# Side-chain swaps in a minibinder against ZntR

The target is the HTH-type transcriptional regulator ZntR from Pseudomonadota.

Target sequence: MFSIGEMSRRTGVKVATIRYYEGMGLIAPEGRTEGNQRRYDLAGLKRLGFIRHARDLGLPLDTIRALAALEDHDPAAHDEIHAIAQDHLKDIRDRIKRLRRLETELKRIADACDAREGAPCRILHAFGDHDQCGGAH

Starting binder sequence: SFARLLRERQLHLQLNDIVIAALDGEIDDEELEEALSRLYASSDLEEAMEVIQSMAREFRERVGSGEEMAEELEVFARMEAEVRKAMQQ

The two are predicted to dock like this:
């Protein structure tokens, strides 16, 4: 079993942040010592690691909460949480498509700046030119 | 309304990100003030205060009384103070 300090060292999540996740309902200790110190099991460690990784990837907290709650297998909440997660997954996929298009546009702009060494960057003009939206190059 | 519910949910998520960044030490007090300033430049200050207070209340209820929560509660208190200061402008 792990103390909150051991959880922090193993996951890289600061103790205050672990307490904050507990307050949000994202994680729960298995119990407490007689000294009122939190104790966690291996499942808690794995959940904290999952939360940290999901946060690093930029997943919304609603998505993280929904994914974590699927393990609880509450039939009354399962369908609603699953639908929320599916909606967030769809939204994330749409955002990825838009970000990939932005990446293409910025690369086109950066390549144009490099090709005209010493020329002013035209990034503001490129953003305002709808004719070039969609990767004409 | 549905529009208000969506705004409050988005605001709640943004404020949670700020709290976590502060607790992780990714932002200092000055950066916290800047993050809040950017946030309520695009939202209703009264709505932001209500959400922050609701978050602090929910946090205290889930963790229970007698907890060692000074760091977390201090972040909420600072967020409330910054929004209150902005509301007085």
């Amino acid at each position: 079993m792990f103390s909150i300090g051991e959880m922090s060292r193993r996951t890289g999540v600061k103790v205050a942040t672990i307490r904050y996740y507990e307050g949000m309902g994202l994680i729960a200790p298995e119990g407490r010592t007689e000294g009122n110190q939190r104790r966690y099991d291996l499942a808690g460690l794995k959940r904290l690691g999952f939360i940290r990784h999901a946060r690093d990837l930029g997943l919304p907290l609603d998505t993280i909460r929904a994914l974590a709650a699927l393990e609880d297998h509450d039939p009354a909440a399962h369908d609603e949480i699953h639908a929320i997660a599916q909606d967030h997954l769809k939204d994330i996929r749409d955002r990825i498509k838009r970000l990939r298009r932005l990446e293409t546009e910025l690369k086109r702009i950066a390549d144009a700046c490099d090709a005209r060494e010493g020329a002013p960057c035209r990034i503001l003009h490129a953003f305002g030119d709808h004719d070039q939206c969609g990767g004409a190059h | 309304s549905f529009a208000r519910l969506l705004r409050e949910r988005q605001l709640h998520l943004q404020l949670n990100d700020i709290v976590i960044a502060a607790l992780d030490g990714e932002i200092d007090d000055e950066e916290l003030e800047e993050a809040l300033s950017r946030l309520y430049a695009s939202s209703d200050l009264e709505e932001a205060m209500e959400v922050i207070q609701s978050m602090a209340r929910e946090f205290r209820e889930r963790v229970g009384s007698g907890e060692e929560m000074a760091e977390e509660l201090e972040v909420f208190a600072r967020m409330e103070a910054e929004v209150r200061k902005a509301m007085q402008q």

Every structure and binding outcome here comes from prediction, and none has been measured.

## 1. G25Y

Swapping the binder's loop residue G25 for tyrosine reduces predicted binding relative to the starting design. The glycine only grazes target K14, and the mutant cannot be placed reliably on the target. So small a contact hardly explains the loss; the loop may need glycine's backbone freedom, or lack room for a ring.

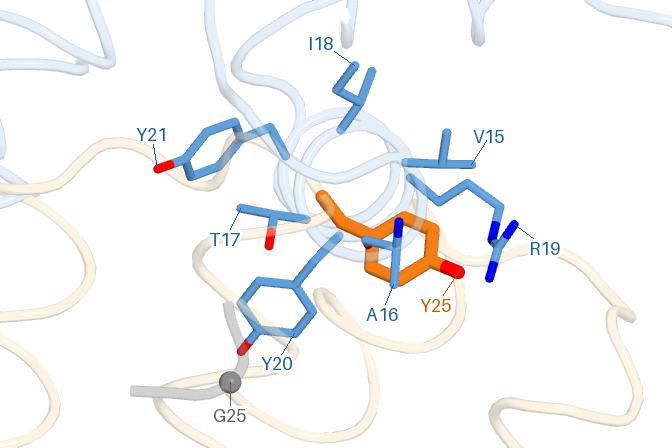
G25Y laid onto the earlier design's pose near target A16, T17 and Y20, with the old residue gray, the new one orange and target residues blue. Here and below, any dashes link polar atoms that lie close in one sampled model; the discussion ignores those that don't recur across predictions.

## 2. N16Y

N16Y, in the binder's first helix, is predicted to be tolerated but brings no gain, so the starting design stays. Tyrosine keeps the asparagine's packing against target Y20, M24 and L61 while giving up its hydrogen bond to Y20. Elsewhere, binder V63 meets target R19 and binder F59 leaves target G23. The ring's broader surface may make up for the missing bond.

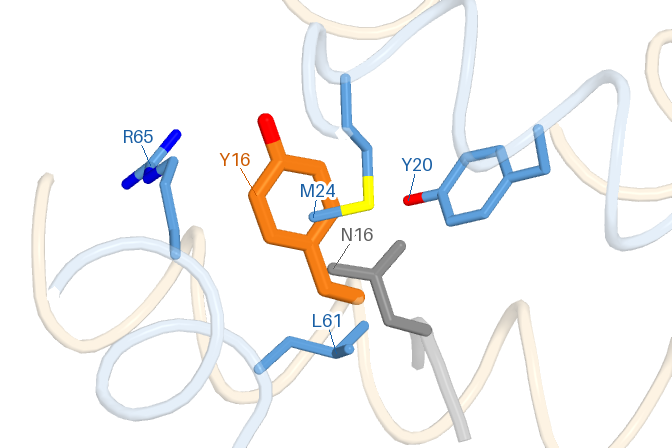
N16Y beside target Y20, M24, L61 and R65.

## 3. R62Y

The calculation disfavors R62Y, in binder helix 3, and the swap is dropped. The arginine lies against target G23 and M24, whereas the tyrosine mutant has no dependable binding mode. Perhaps a rigid ring adapts less easily than a flexible chain to this version of the interface.

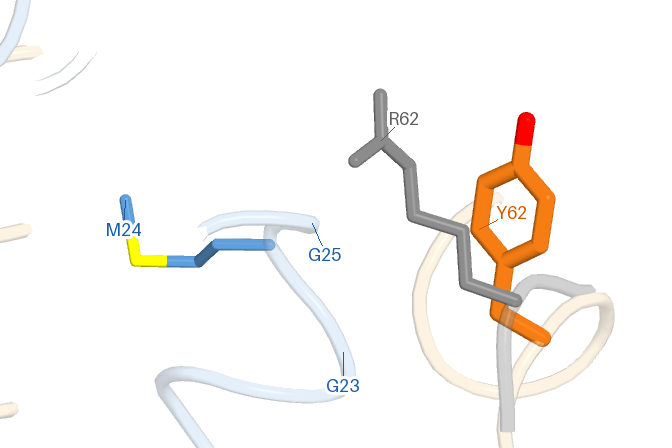
R62Y laid onto the earlier design's pose, with target G23, M24 and G25.

## 4. N16W

With N16W, computed binding goes down, leaving the start as the best design so far. Binder N16 hydrogen-bonds to target Y20 and nestles against M24 and L61, but no convincing complex emerges with tryptophan. Since tyrosine is tolerated here, the likely trouble is the size or shape of the fused rings.

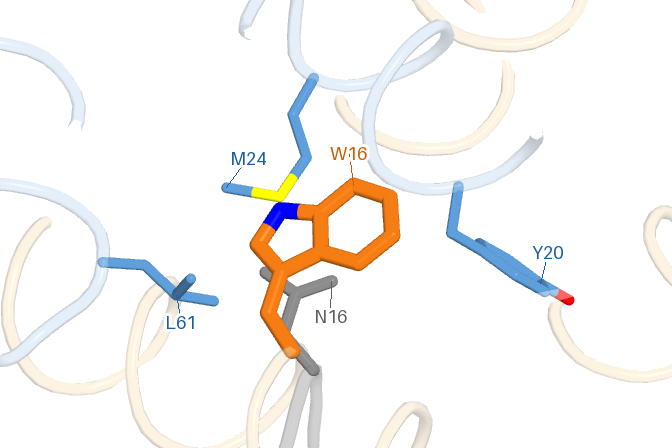
N16W among target Y20, M24 and L61.

## 5. N16D

N16D is predicted to be advantageous, and this mutant becomes the best design so far. Aspartate retains the hydrogen bond to target Y20 and the contact with L61, though it no longer rests against Y20 or M24. Binder L13 also loses target L61, and binder E68 loses a backbone hydrogen bond with target R19.

These contacts do not explain the gain. Aspartate is nearly the same shape as asparagine, so charge is the natural suspect: a carboxylate is a good acceptor for a tyrosine hydroxyl, and it may also suit the nearby target R55.

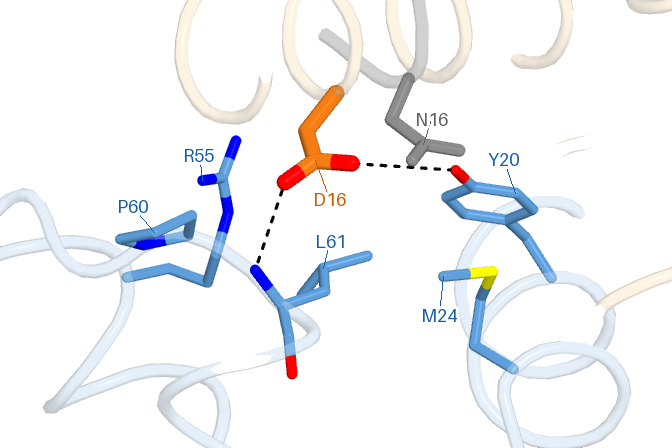
N16D with target Y20, M24, R55 and L61.

## 6. R9I

Predicted binding is sharply reduced by R9I in binder helix 1, so the arginine stays. R9 forms a salt bridge with target D62 in the starting design, but has no persistent partner once D16 is present. Even so, the isoleucine mutant fails to settle on the target. Direct contacts cannot account for this; longer-range attraction or arginine's greater preference for helices might.

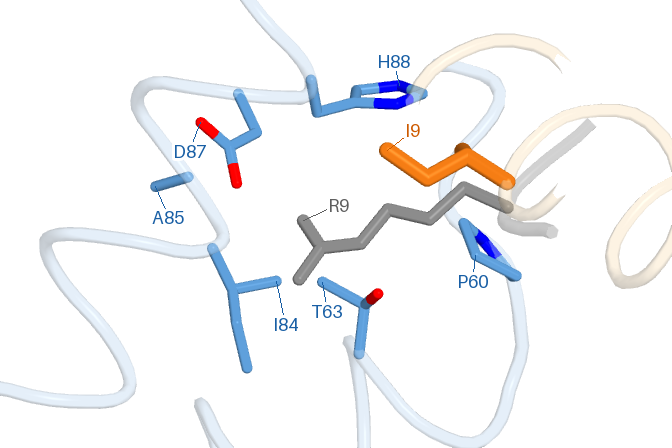
R9I laid onto the earlier design's pose, near target P60, T63, D87 and H88.

## 7. D17W

D17W, also in helix 1, is predicted to be damaging and is set aside. Binder D17 makes a salt bridge with target R55, and with tryptophan the binder's placement becomes uncertain. A bulky, neutral ring is presumably a poor substitute for a compact negative charge facing that arginine.

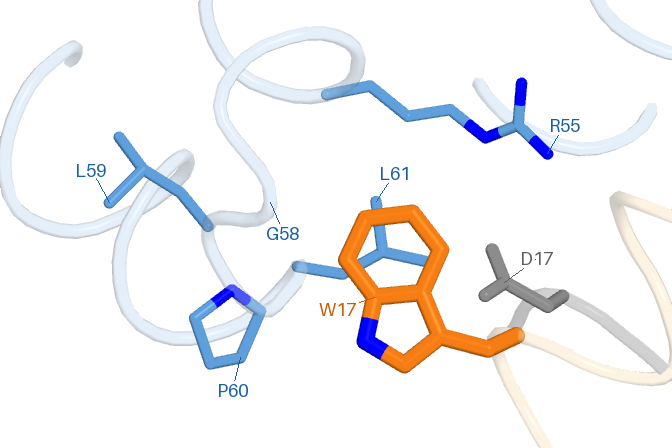
D17W next to target R55, G58, L59, P60 and L61.

## 8. L5Q

L5Q leaves predicted binding essentially unchanged and is not carried forward. Neither leucine nor glutamine keeps hold of the target from this early part of binder helix 1, which probably explains the indifference to polarity. Binder E68 regains its backbone hydrogen bond with target R19, without evident benefit.

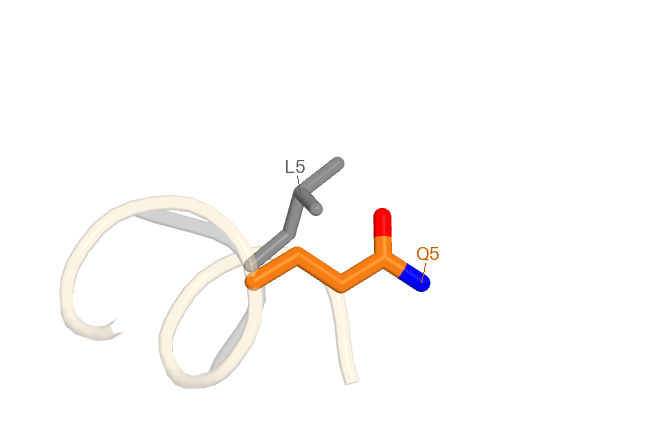
L5Q with the old binder laid onto the new pose and no target residue close enough to draw.

## 9. Q10W

The calculation neither favors nor disfavors Q10W, so helix 1 keeps its glutamine. Binder Q10 has no lasting target contact, and tryptophan merely brushes target R95. The backbone bond between binder E68 and target R19 returns, while binder D16 loses its hydrogen bond to target Y20. Either these changes offset each other, or that hydrogen bond is only part of what D16 offers.

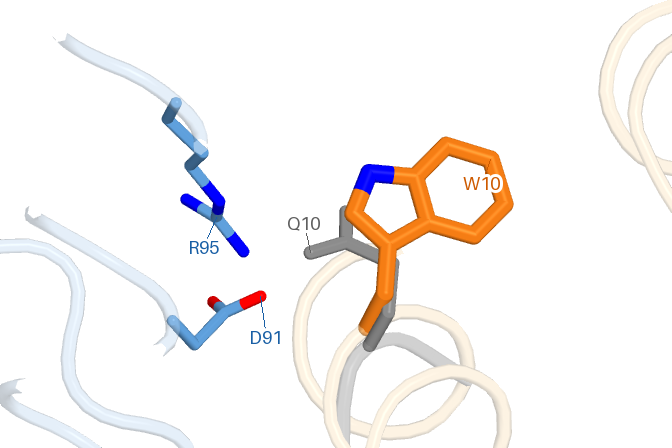
Q10W near target D91 and R95.

## 10. R62Y

R62Y, now made in the design carrying D16, is predicted to be tolerated, with no advantage to carry forward. Where arginine contacts target G23 and M24, tyrosine lies against E22 and G23 and hydrogen-bonds to E22. Binder F59 trades its contact with target G23 for one with R19.

The same swap is disfavored in the starting design. D16 may anchor the complex well enough for helix 3 to adjust, a reminder that a swap's effect depends on the surrounding sequence.

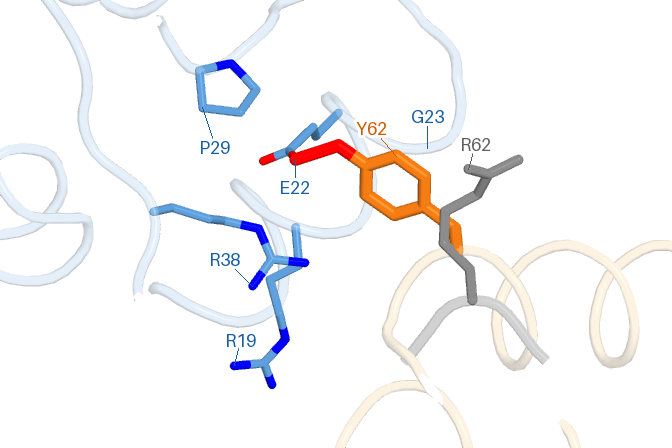
R62Y with the old binder laid onto the new pose, beside target R19, E22, G23 and R38.

## 11. F2L

Computed binding holds steady with F2L, and the swap is not kept. This position, at the start of binder helix 1, makes no regular contact with the target as either phenylalanine or leucine. Once again binder E68 recovers its backbone bond with target R19, suggesting that this bond comes and goes with little consequence.

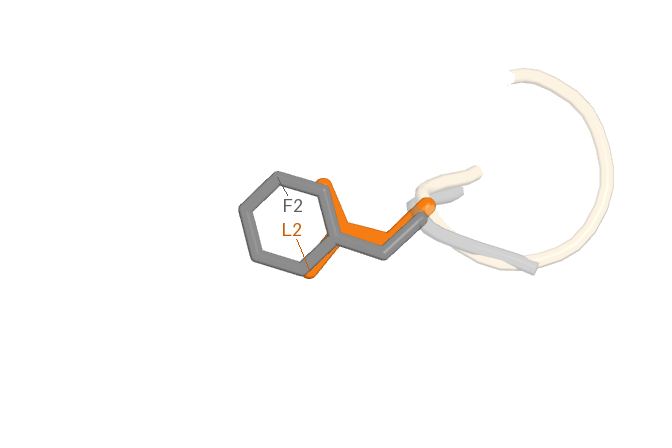
F2L with the old binder laid onto the new pose and no target residue within drawing range.

## 12. D16V

D16V is strongly disfavored by the calculation, and aspartate stays. Binder D16 hydrogen-bonds to target Y20 and touches L61, while the valine mutant yields no trustworthy complex. A hydrophobic residue might seem a good match for L61, but valine removes both charge and hydrogen bonding, and its branched shape is less comfortable in a helix. Any of these could contribute.

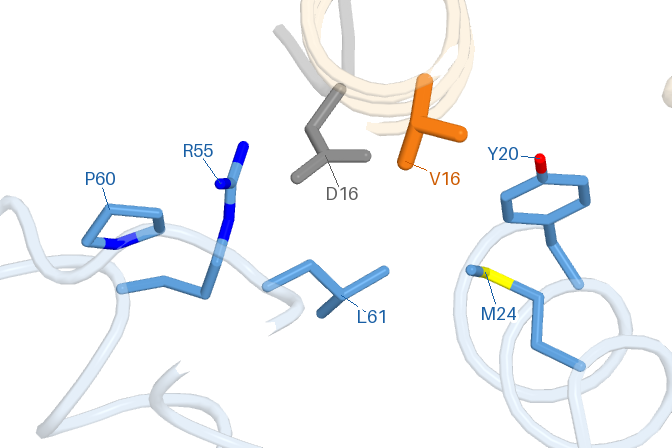
D16V facing target Y20, M24, R55 and L61.

## 13. E72R

Computed binding goes down steeply with E72R in binder helix 4, and the swap is rejected. The glutamate forms a salt bridge with target R19; after the charge reversal, the binder has no well-defined position. The simplest reading is that an attraction has become a repulsion between arginines.

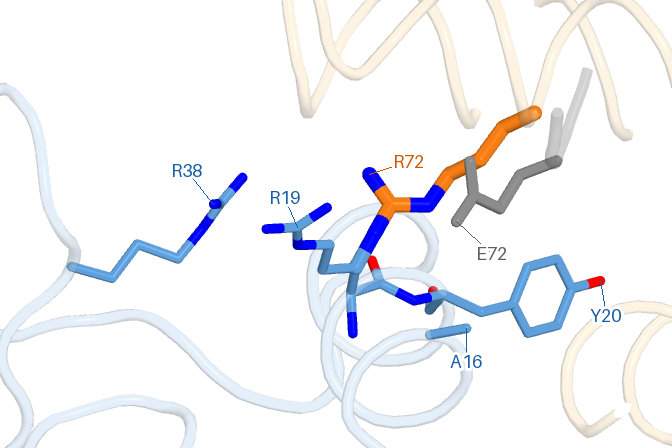
E72R with target A16, R19, Y20 and R38.

## 14. D24K

D24K, at the end of binder helix 1, is predicted to be severely damaging, so D24 remains. The aspartate hydrogen-bonds to target T17, and the lysine mutant cannot be positioned with any certainty. Lysine's side chain is longer and cannot accept a hydrogen bond, and its positive charge is probably unwelcome near target K14.

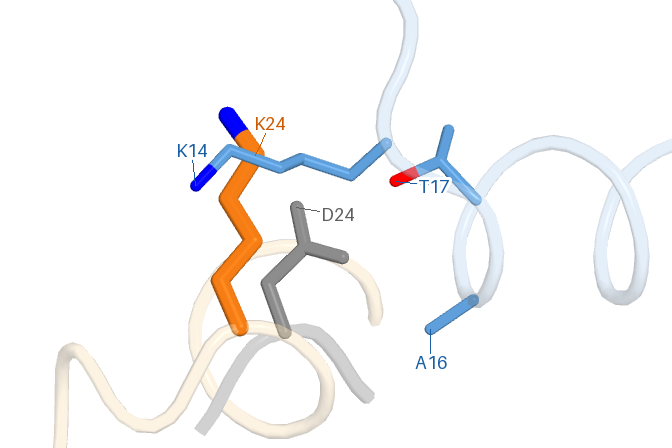
D24K beside target K14, A16 and T17.

## 15. L23A

Trimming helix 1 with L23A reduces predicted binding, and the leucine is retained. Binder L23 leans on target Y20, whereas the alanine mutant finds no reliable fit. A methyl group probably falls short of the ring, leaving hydrophobic surface uncovered.

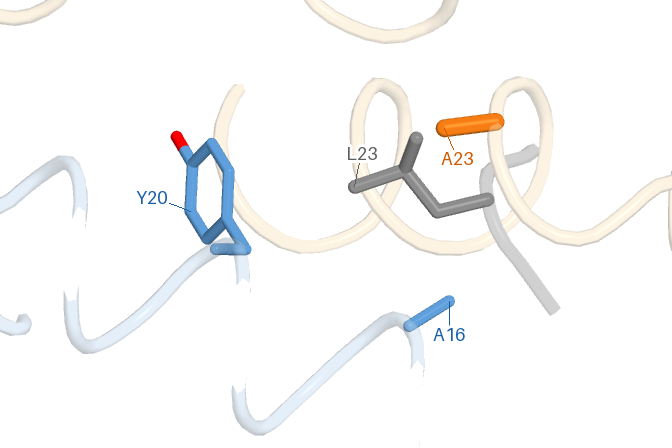
L23A next to target A16 and Y20.

## 16. D16K

The calculation disfavors D16K against the best design so far, which stands. In place of the aspartate's hydrogen bond to target Y20 and contact with L61, there is only a poorly determined complex. Lysine brings extra length and a positive charge near target R55, either of which could be the cause.

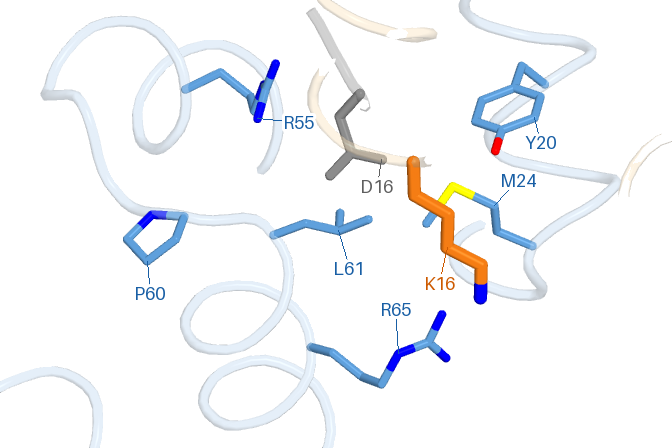
D16K among target Y20, R55, L61 and R65.

## 17. D16R

With D16R, predicted binding is greatly reduced, and aspartate again stays. The mutant gives no credible arrangement to compare with D16's contacts at target Y20 and L61. Taken together, the swaps at binder position 16 suggest that a small acidic residue suits it best and positive charge suits it poorly. Size alone is not the rule, since tyrosine can stand in for asparagine.

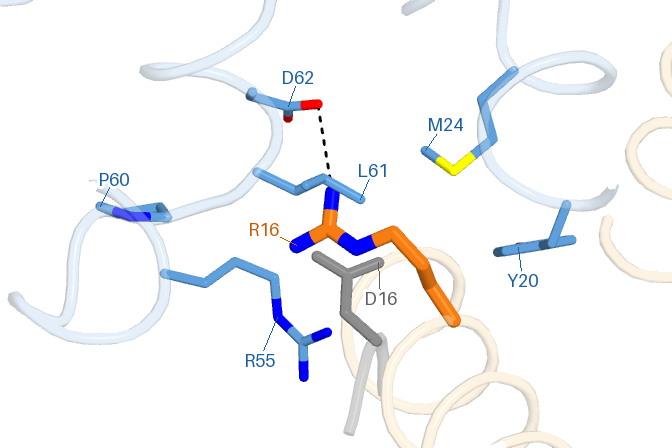
D16R with target Y20, R55, L61 and D62.

## 18. H12R

H12R in binder helix 1 is strongly favored by the calculation and joins N16D in the best design so far. Neither histidine nor arginine holds a consistent contact with the target. The changes appear elsewhere: binder R62 and V63 both come against target E22, and binder E68 regains its backbone bond with target R19.

The effect therefore looks indirect. Arginine may stabilize the helix or alter the charge balance so that the binder seats better, but the contacts do not establish a mechanism.

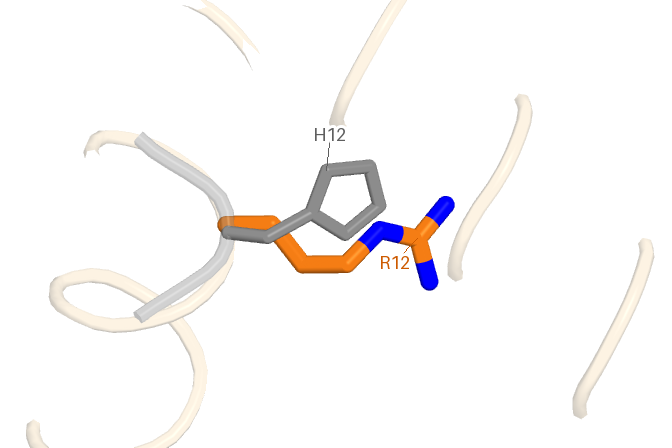
H12R with the old binder laid onto the new pose and no target residue near enough to show.

## 19. L13R

Computed binding goes up with L13R, and the swap is kept. Leucine at this helix 1 position rests against target L61 and D62. Arginine instead lies along target P60 and forms a salt bridge with D62. It plausibly suits this mixed surface because its aliphatic stem still provides packing, while its charged tip pairs with a carboxylate that leucine cannot satisfy.

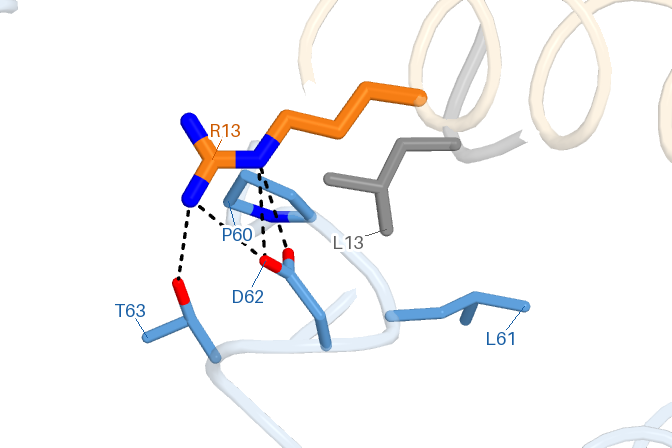
L13R beside target P60, L61, D62 and T63.

## What ZntR wants from a binder

The best design overall carries N16D, H12R and L13R, and its predicted binding is greatly improved over the start, with a confidently modelled interface.

Final binder sequence: SFARLLRERQLRRQLDDIVIAALDGEIDDEELEEALSRLYASSDLEEAMEVIQSMAREFRERVGSGEEMAEELEVFARMEAEVRKAMQQ

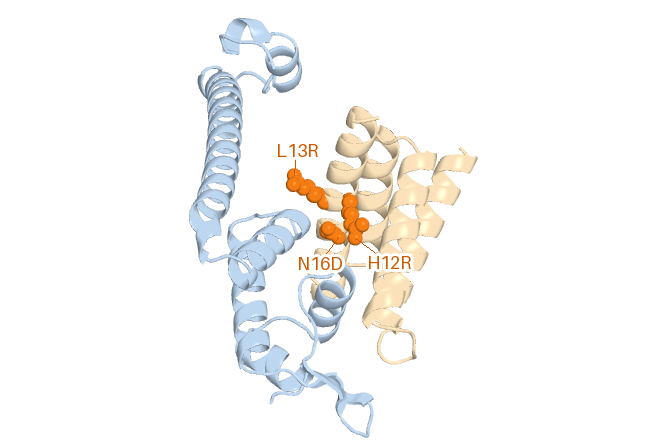
The whole final complex, with the target pale blue, the binder pale orange and the side chains that differ from the start as orange spheres.

The predictions favor a hydrophobic cradle around target Y20, built from binder V19, I20, L23, F59 and F76. Of these, only L23 is probed by a swap, and it appears to need more reach than alanine provides. Beside them, binder position 16 does best with aspartate, which hydrogen-bonds to the same tyrosine and contacts target L61.

Around this center, the calculation favors complementary polar groups: acidic binder residues at 17 for target R55, at 24 for target T17 and at 72 for target R19, and arginine at 13 for target D62. Arginine is also preferred at binder positions 9 and 12, although neither shows a lasting contact in the final complex. Binder R62, V63, E68 and M69 extend the interface over target R19, E22, G23 and R38, with tyrosine tolerated at 62 only in the D16 background.

The predictions argue against positive charge at binder positions 16, 24 and 72, tryptophan at 16 or 17, valine at 16, isoleucine at 9, and tyrosine in place of the loop glycine at 25. The swaps tried at binder positions 2, 5 and 10 make little computed difference, so these look like the freest places to vary.